# Fitting a minibinder to adenine phosphoribosyltransferase

A tyrosine on a loop of the purine salvage enzyme adenine phosphoribosyltransferase is the landmark of this site, and two helices of a 66-residue minibinder gather around it.

Target sequence: MDLRQLIRDIPDYPKEGILFFDITPLLGDPDGFRRAIDLLAERFADSGATKIVAAEARGFIFGAALAYKMGLGFVPVRKPGKLPYKTVSVSYDLEYGSDTLCMHEDALLRDEKVLVIDDLLATGGTLSGVIDLVEHFGADIVGIGVVIELEFLNGKEQLRSYGCESILQIA

Starting binder: HKMPIFAEDSIKMMLPILYRFIKLNVKDEALKEKAKEIIQAHKNGELTEEEAFDKILDAYLEVYGQ

Besides surrounding that residue, target Tyr96, the binder pairs its N-terminal backbone with a target strand at Leu19 and Phe21. Its first helix covers target Phe152 and Leu153, and its third meets the target loop around Lys15. Every structure and every shift in binding described here comes from prediction, not measurement.

Each design makes substitutions in the working design, the best binder so far.

## 1. Positions 4, 6, 16 and 21

The substitutions are proline 4 to serine, phenylalanine 6 to asparagine, proline 16 to lysine and phenylalanine 21 to isoleucine. The first two residues pair with the target strand, while the others touch target Tyr96 and Phe152, respectively. Predicted binding is greatly reduced. No reliable complex emerges, so lost hydrophobic contact is only a possible cause.

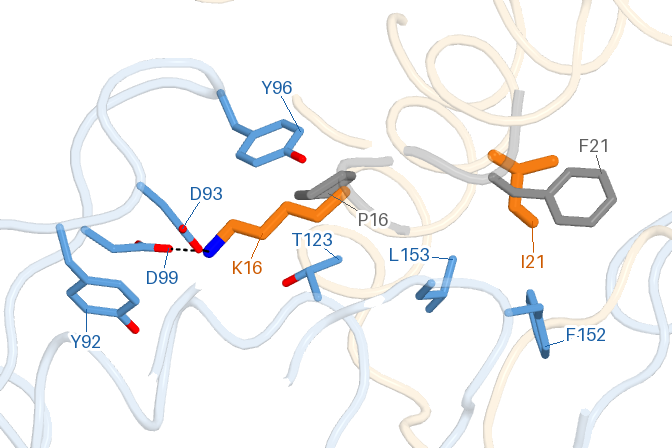
Proline 16 to lysine and phenylalanine 21 to isoleucine, old side chains gray and new ones orange, with target residues including Tyr96 and Phe152 in blue. Dashes in these pictures mark polar contacts in a single prediction; the discussion ignores those that don't recur across predictions.

## 2. Positions 5, 7, 15 and 20

This design changes isoleucine 5 to tyrosine, alanine 7 to tryptophan, leucine 15 to isoleucine and arginine 20 to histidine. Binder Ile5 sits among target Leu19, Phe21 and Phe152, Ala7 grazes target Arg58, Leu15 meets target Tyr96, and Arg20 forms salt bridges with target Glu95 and Glu157. Predicted binding is reduced. The new aromatics take up the strand pairing, suggesting that their bulk shifts the loop, and histidine makes neither salt bridge.

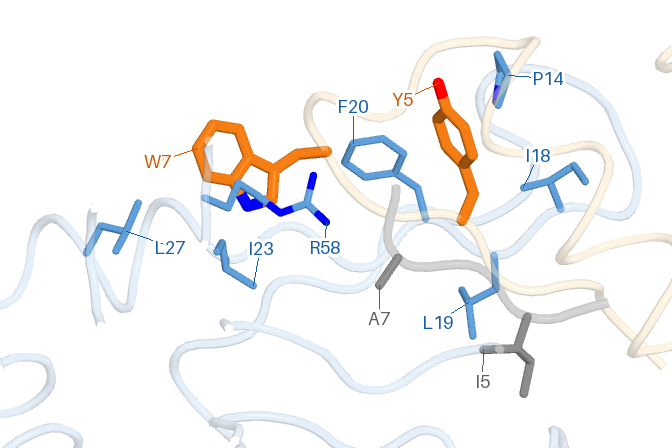
Alanine 7 to tryptophan and isoleucine 5 to tyrosine near target Leu19, Phe20 and Arg58, with the old binder laid onto the new pose.

## 3. Positions 6, 7, 8 and 17

Next come phenylalanine 6 to tryptophan, alanine 7 to glutamate, glutamate 8 to isoleucine and isoleucine 17 to proline. Binder Phe6 touches target Ile18, the next two residues brush target Arg58, and Ile17 meets target Ala122. Predicted binding is sharply reduced. The binder cannot be placed with confidence; proline may disturb its first helix, or tryptophan crowd the strand.

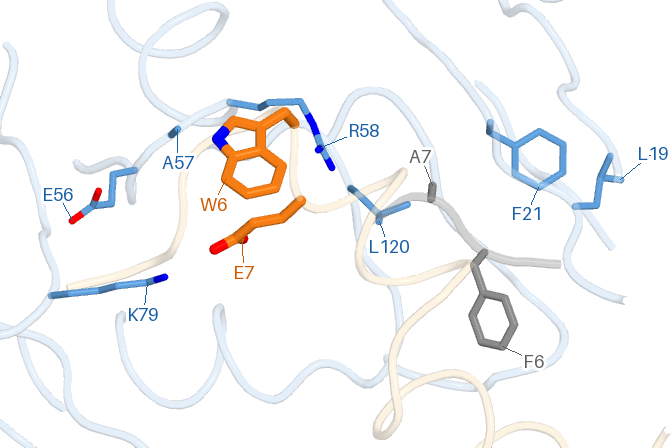
Phenylalanine 6 to tryptophan and alanine 7 to glutamate, overlaid on the earlier pose near target Leu19, Phe21 and Arg58.

## 4. Positions 3, 4, 11 and 15

The changes are methionine 3 to serine, proline 4 to leucine, isoleucine 11 to alanine and leucine 15 to tryptophan. Binder Met3 touches target Gly17 and Ile18, Pro4 bonds to target Leu19, Ile11 has no steady partner, and Leu15 meets target Tyr96. The result is reduced predicted binding. The backbone bond survives, but serine loses contact, and binder His42 leaves target Tyr96, perhaps displaced by the tryptophan lying against it.

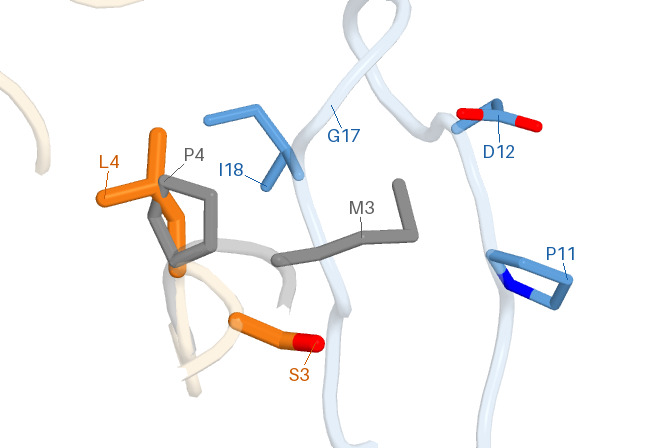
Proline 4 to leucine and methionine 3 to serine beside target Gly17 and Ile18.

## 5. Positions 6, 7, 25 and 61

Along the target strand, phenylalanine 6 goes to serine and alanine 7 to arginine. They are joined by asparagine 25 to glutamine, at a hydrogen bond to target Phe152, and leucine 61 to phenylalanine, against target Glu16. Predicted binding is greatly reduced. There is no dependable pose to inspect, though serine would offer target Ile18 little hydrophobic surface.

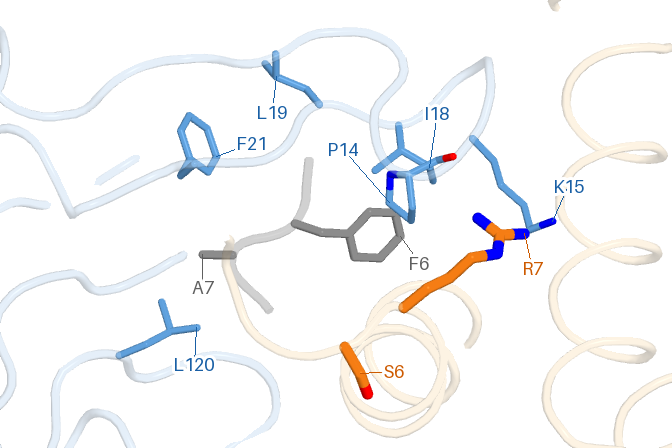
Phenylalanine 6 to serine and alanine 7 to arginine, overlaid on the earlier pose near target Ile18 and Leu120.

## 6. Positions 6 and 15

Phenylalanine 6 to asparagine and leucine 15 to lysine replace side chains that rest on target Ile18 and Tyr96, respectively. Predicted binding is strongly reduced, and the placement is uncertain. Turning two hydrophobic contacts polar is a plausible cause.

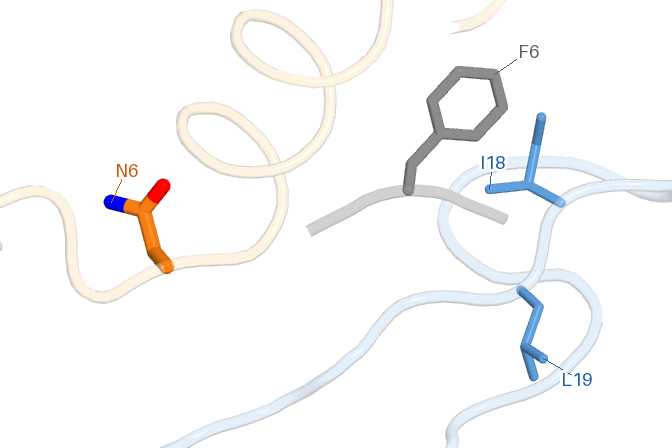
Phenylalanine 6 to asparagine, overlaid on the earlier pose beside target Ile18 and Leu19.

## 7. Positions 7, 8, 53 and 57

Alanine 7 to aspartate and glutamate 8 to glutamine alter residues skimming target Arg58 and Leu120. Phenylalanine 53 to leucine and leucine 57 to phenylalanine alter two covering target Lys15 and Ile18. Predicted binding is heavily reduced. Without a trustworthy complex, the contacts cannot say why.

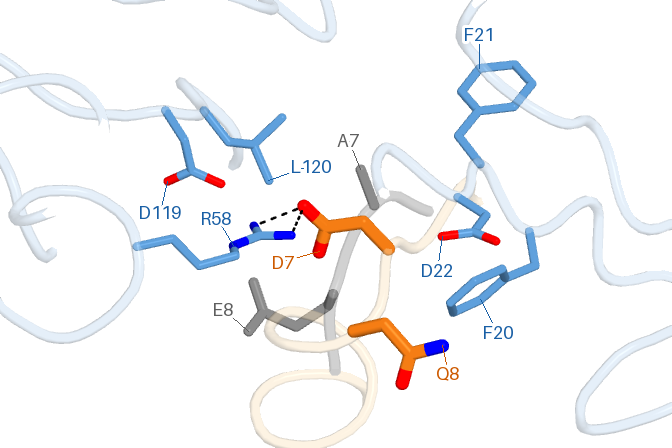
Alanine 7 to aspartate and glutamate 8 to glutamine near target Arg58, Asp119 and Leu120.

## 8. Positions 6 and 16

Phenylalanine 6 to isoleucine and proline 16 to alanine replace side chains lying against target Ile18 and Tyr96, respectively. Predicted binding is improved, and this becomes the working design. Binder Ile6 keeps the strand pairing and touches target Phe20 as well as Ile18, while Ala16 meets target Glu95 and Tyr96. Isoleucine favors extended backbone and alanine favors helix, so either could be responsible.

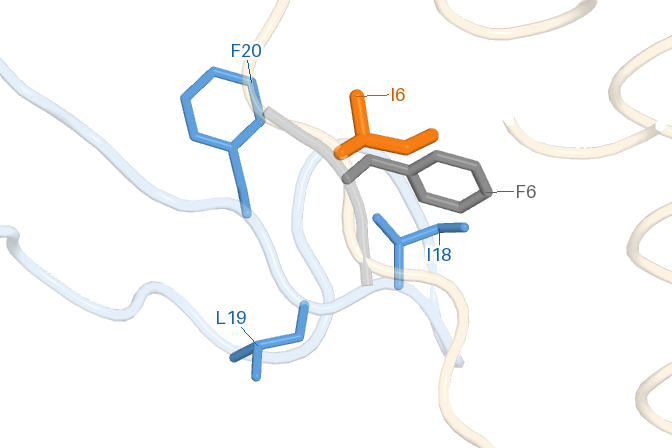
Phenylalanine 6 to isoleucine beside target Ile18, Leu19 and Phe20.

## 9. Positions 3, 8, 9 and 55

This design takes methionine 3 to arginine, glutamate 8 to aspartate, aspartate 9 to proline and lysine 55 to arginine. Binder Met3 touches target Gly17 and Leu19, Glu8 lies near target Asp119, Asp9 grazes target Phe20, and Lys55 has no steady partner. Predicted binding is improved, and all four are carried forward. Proline settles against target Phe20, and the shorter acid at position 8 may ease repulsion from target Asp119. Binder Arg3 makes only light contact.

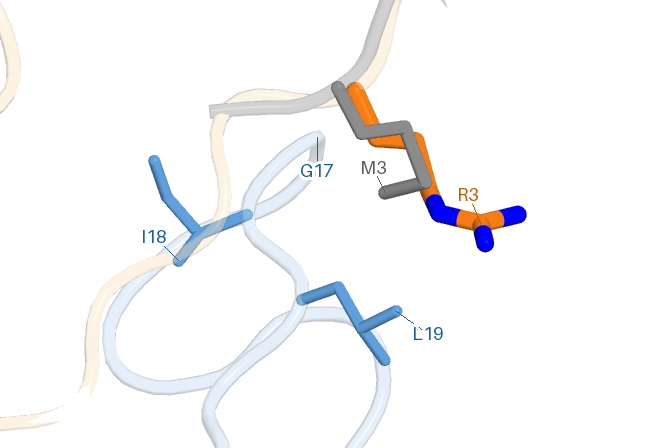
Methionine 3 to arginine beside target Gly17, Ile18 and Leu19.

## 10. Positions 21 and 43

Phenylalanine 21 to arginine and lysine 43 to aspartate change the residues touching target Phe152 and Tyr96, respectively. Predicted binding is greatly reduced. Arginine scarcely reaches target Phe152, binder Asn25 stops packing there too, and aspartate finds no steady partner. A charge probably suits the patch at Phe152 poorly, although both substitutions may contribute.

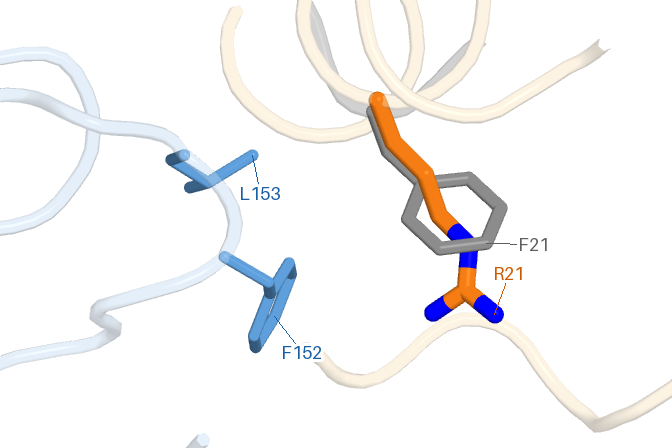
Phenylalanine 21 to arginine beside target Phe152 and Leu153.

## 11. Positions 7, 12, 19 and 57

The substitutions are alanine 7 to serine, lysine 12 to alanine, tyrosine 19 to phenylalanine and leucine 57 to glutamate. Their target partners are, in order, Arg58 and Leu120; Leu94 and Asp99; Glu95; and Lys15 and Ile18. Predicted binding is sharply reduced. Binder Ala12 gains a backbone hydrogen bond to target Tyr96, but all those earlier contacts fade, suggesting an accumulation of losses.

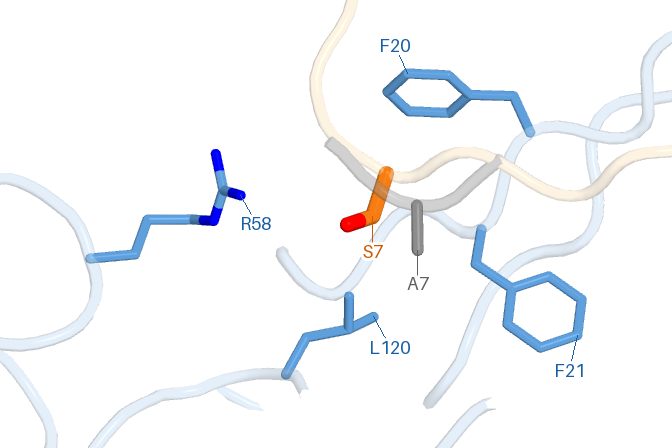
Alanine 7 to serine among target Phe20, Phe21, Arg58 and Leu120.

## 12. Positions 3, 7, 9 and 40

Here arginine 3 goes to lysine, alanine 7 to glycine, proline 9 to aspartate and glutamine 40 to glutamate. Binder Arg3 brushes target Gly17, Ala7 bonds to target Arg58, Pro9 touches target Phe20, and Gln40 makes no lasting contact. Predicted binding is reduced, despite a salt bridge from Asp9 to target Arg58. Binder residues 5 and 7 now pair with target Leu19, so a more flexible loop may have slipped out of register.

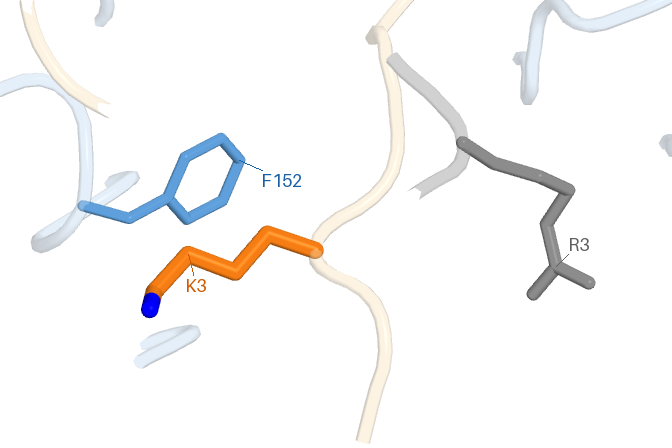
Arginine 3 to lysine near target Phe152, with the old binder laid onto the new pose.

## 13. Positions 20, 53, 54 and 58

Arginine 20 to methionine replaces the partner of target Glu95 and Glu157. Phenylalanine 53 to leucine and aspartate 54 to serine alter contacts with target Ile18 and Lys15, while aspartate 58 to glutamate changes an unengaged residue. Predicted binding is reduced. Methionine trades the salt bridges for contact with target Tyr96 and Thr123, and binder positions 53 and 54 both let go. Either region might account for the decline.

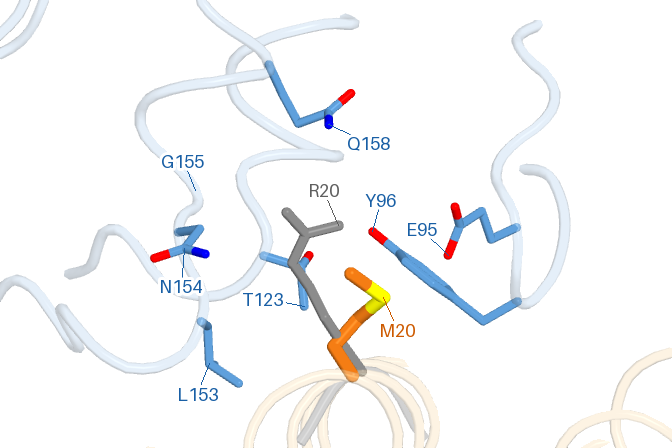
Arginine 20 to methionine among target Glu95, Tyr96, Thr123 and Leu153.

## 14. Positions 15 and 16

Leucine 15 to valine and alanine 16 to methionine change two neighbors of target Tyr96, the alanine also touching target Leu94 and Glu95. Predicted binding is strongly reduced. Both still meet Tyr96, and methionine reaches target Thr123, but binder Glu49 loses its hydrogen bond to the tyrosine. Crowding is possible, though the contacts hardly explain so large a drop.

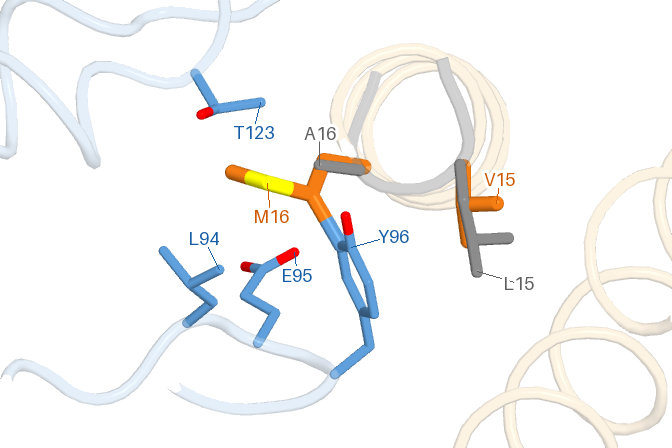
Alanine 16 to methionine and leucine 15 to valine near target Leu94, Tyr96 and Thr123.

## 15. Positions 8, 9, 42 and 48

Aspartate 8 to glutamate and proline 9 to aspartate restore the starting residues near target Phe20. With them come histidine 42 to leucine, against target Tyr96, and threonine 48 to serine, which has no steady partner. Predicted binding is reduced. Leucine keeps its contact, and binder Glu8 bridges to target Arg58 but again approaches target Asp119. That repulsion and the loss of proline against Phe20 may outweigh the new salt bridge.

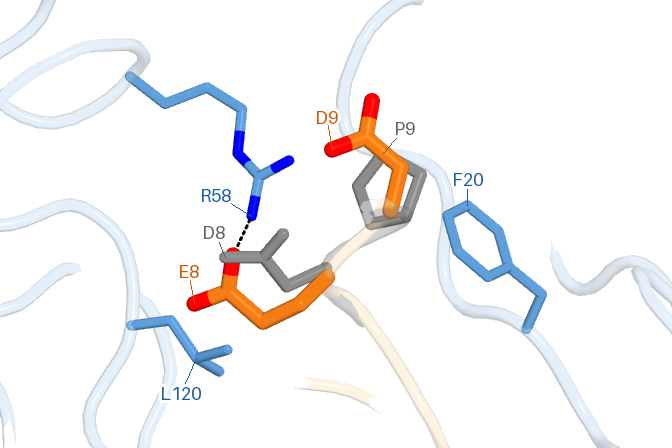
Aspartate 8 to glutamate and proline 9 to aspartate near target Phe20, Arg58 and Leu120.

## 16. Positions 3, 5, 9 and 20

Arginine 3 to lysine, isoleucine 5 to valine and proline 9 to phenylalanine change residues along the target strand. Arginine 20 to glutamine changes the partner of target Glu95 and Glu157. Predicted binding is greatly reduced. Valine and phenylalanine maintain hydrophobic contact, but glutamine forms no salt bridges, and binder Ala16 leaves target Leu94 and Glu95. Unlike histidine or methionine here, glutamine gains no contact with target Tyr96, which may deepen the loss.

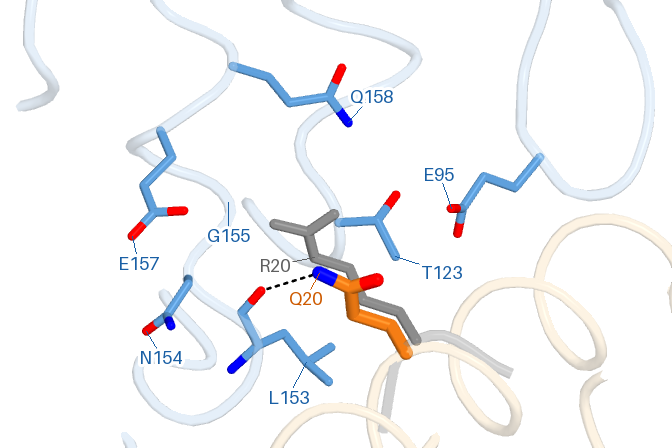
Arginine 20 to glutamine among target Glu95, Thr123, Leu153 and Glu157.

## 17. Positions 2, 17, 20 and 57

The changes are lysine 2 to arginine, isoleucine 17 to valine, arginine 20 to methionine and leucine 57 to alanine. Binder Lys2 is unengaged, Ile17 touches target Ala122 and Leu153, Arg20 holds its salt bridges, and Leu57 meets target Lys15 and Ile18. Predicted binding is improved, making this the working design. Binder Arg2 lies against target Phe152 and bonds to the backbone of target Ala171, while Met20 meets target Tyr96 and Thr123. The same methionine appears in design 13, so the accompanying substitutions probably decide the difference.

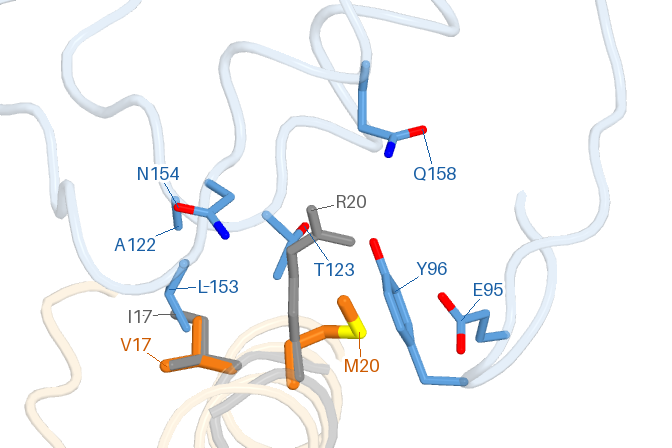
Arginine 20 to methionine and isoleucine 17 to valine near target Tyr96, Ala122, Thr123 and Leu153.

## 18. Positions 4 and 53

Proline 4 to aspartate and phenylalanine 53 to tyrosine alter two residues touching target Ile18. The proline also bonds to target Leu19, and the phenylalanine meets target Pro14. Predicted binding is sharply reduced. No convincing pose results, but added polarity around these hydrophobic contacts may be the cause.

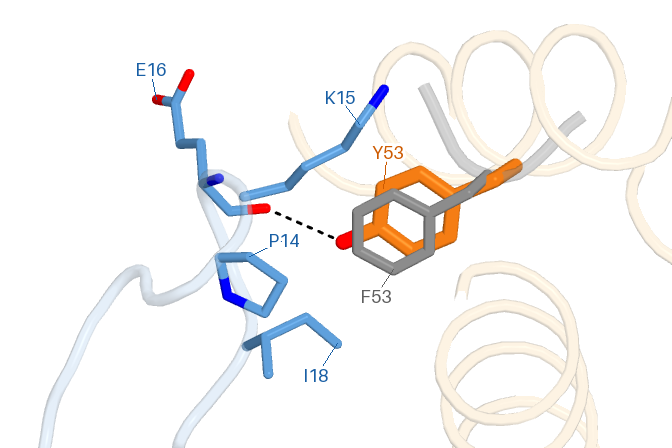
Phenylalanine 53 to tyrosine beside target Pro14, Lys15 and Ile18.

## What this target wants

Design 17 is the best overall, with predicted binding greatly improved over the start and a confidently modelled interface. It combines the substitutions of designs 8, 9 and 17.

Final binder: HRRPIIADPSIKMMLAVLYMFIKLNVKDEALKEKAKEIIQAHKNGELTEEEAFDRIADAYLEVYGQ

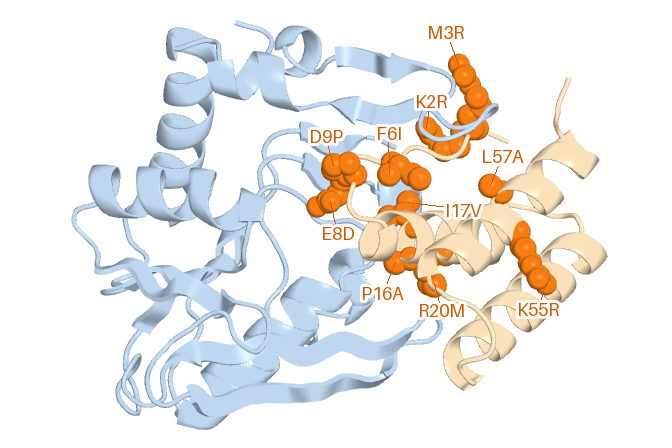
The whole final complex, with the target pale blue, the binder pale orange and side chains that differ from the start as orange spheres.

Because substitutions always come in groups, each preference is an inference. The predictions favor an N-terminal segment held in register, with binder positions 4 and 6 pairing with the target strand at Leu19 and Phe21. That segment does best with arginine at 2, proline at 4 and 9, isoleucine at 5 and 6, alanine at 7 and a short acid at 8.

On the binder's helices, they favor alanine at 16 beside target Tyr96, and phenylalanine at 21 and 53 against target Phe152 and Ile18, respectively. Position 20 can offer either arginine's salt bridges or, in suitable company, methionine's hydrophobic contact. Acids at 54 and 58 complement target Lys15.

The predictions argue against polar residues or tryptophan at binder position 6, charges at 4 or 21, long side chains at 16, and bulk or flexibility that shifts the strand pairing. An added salt bridge to target Arg58 does not rescue either design that gives up binder Pro9 for aspartate.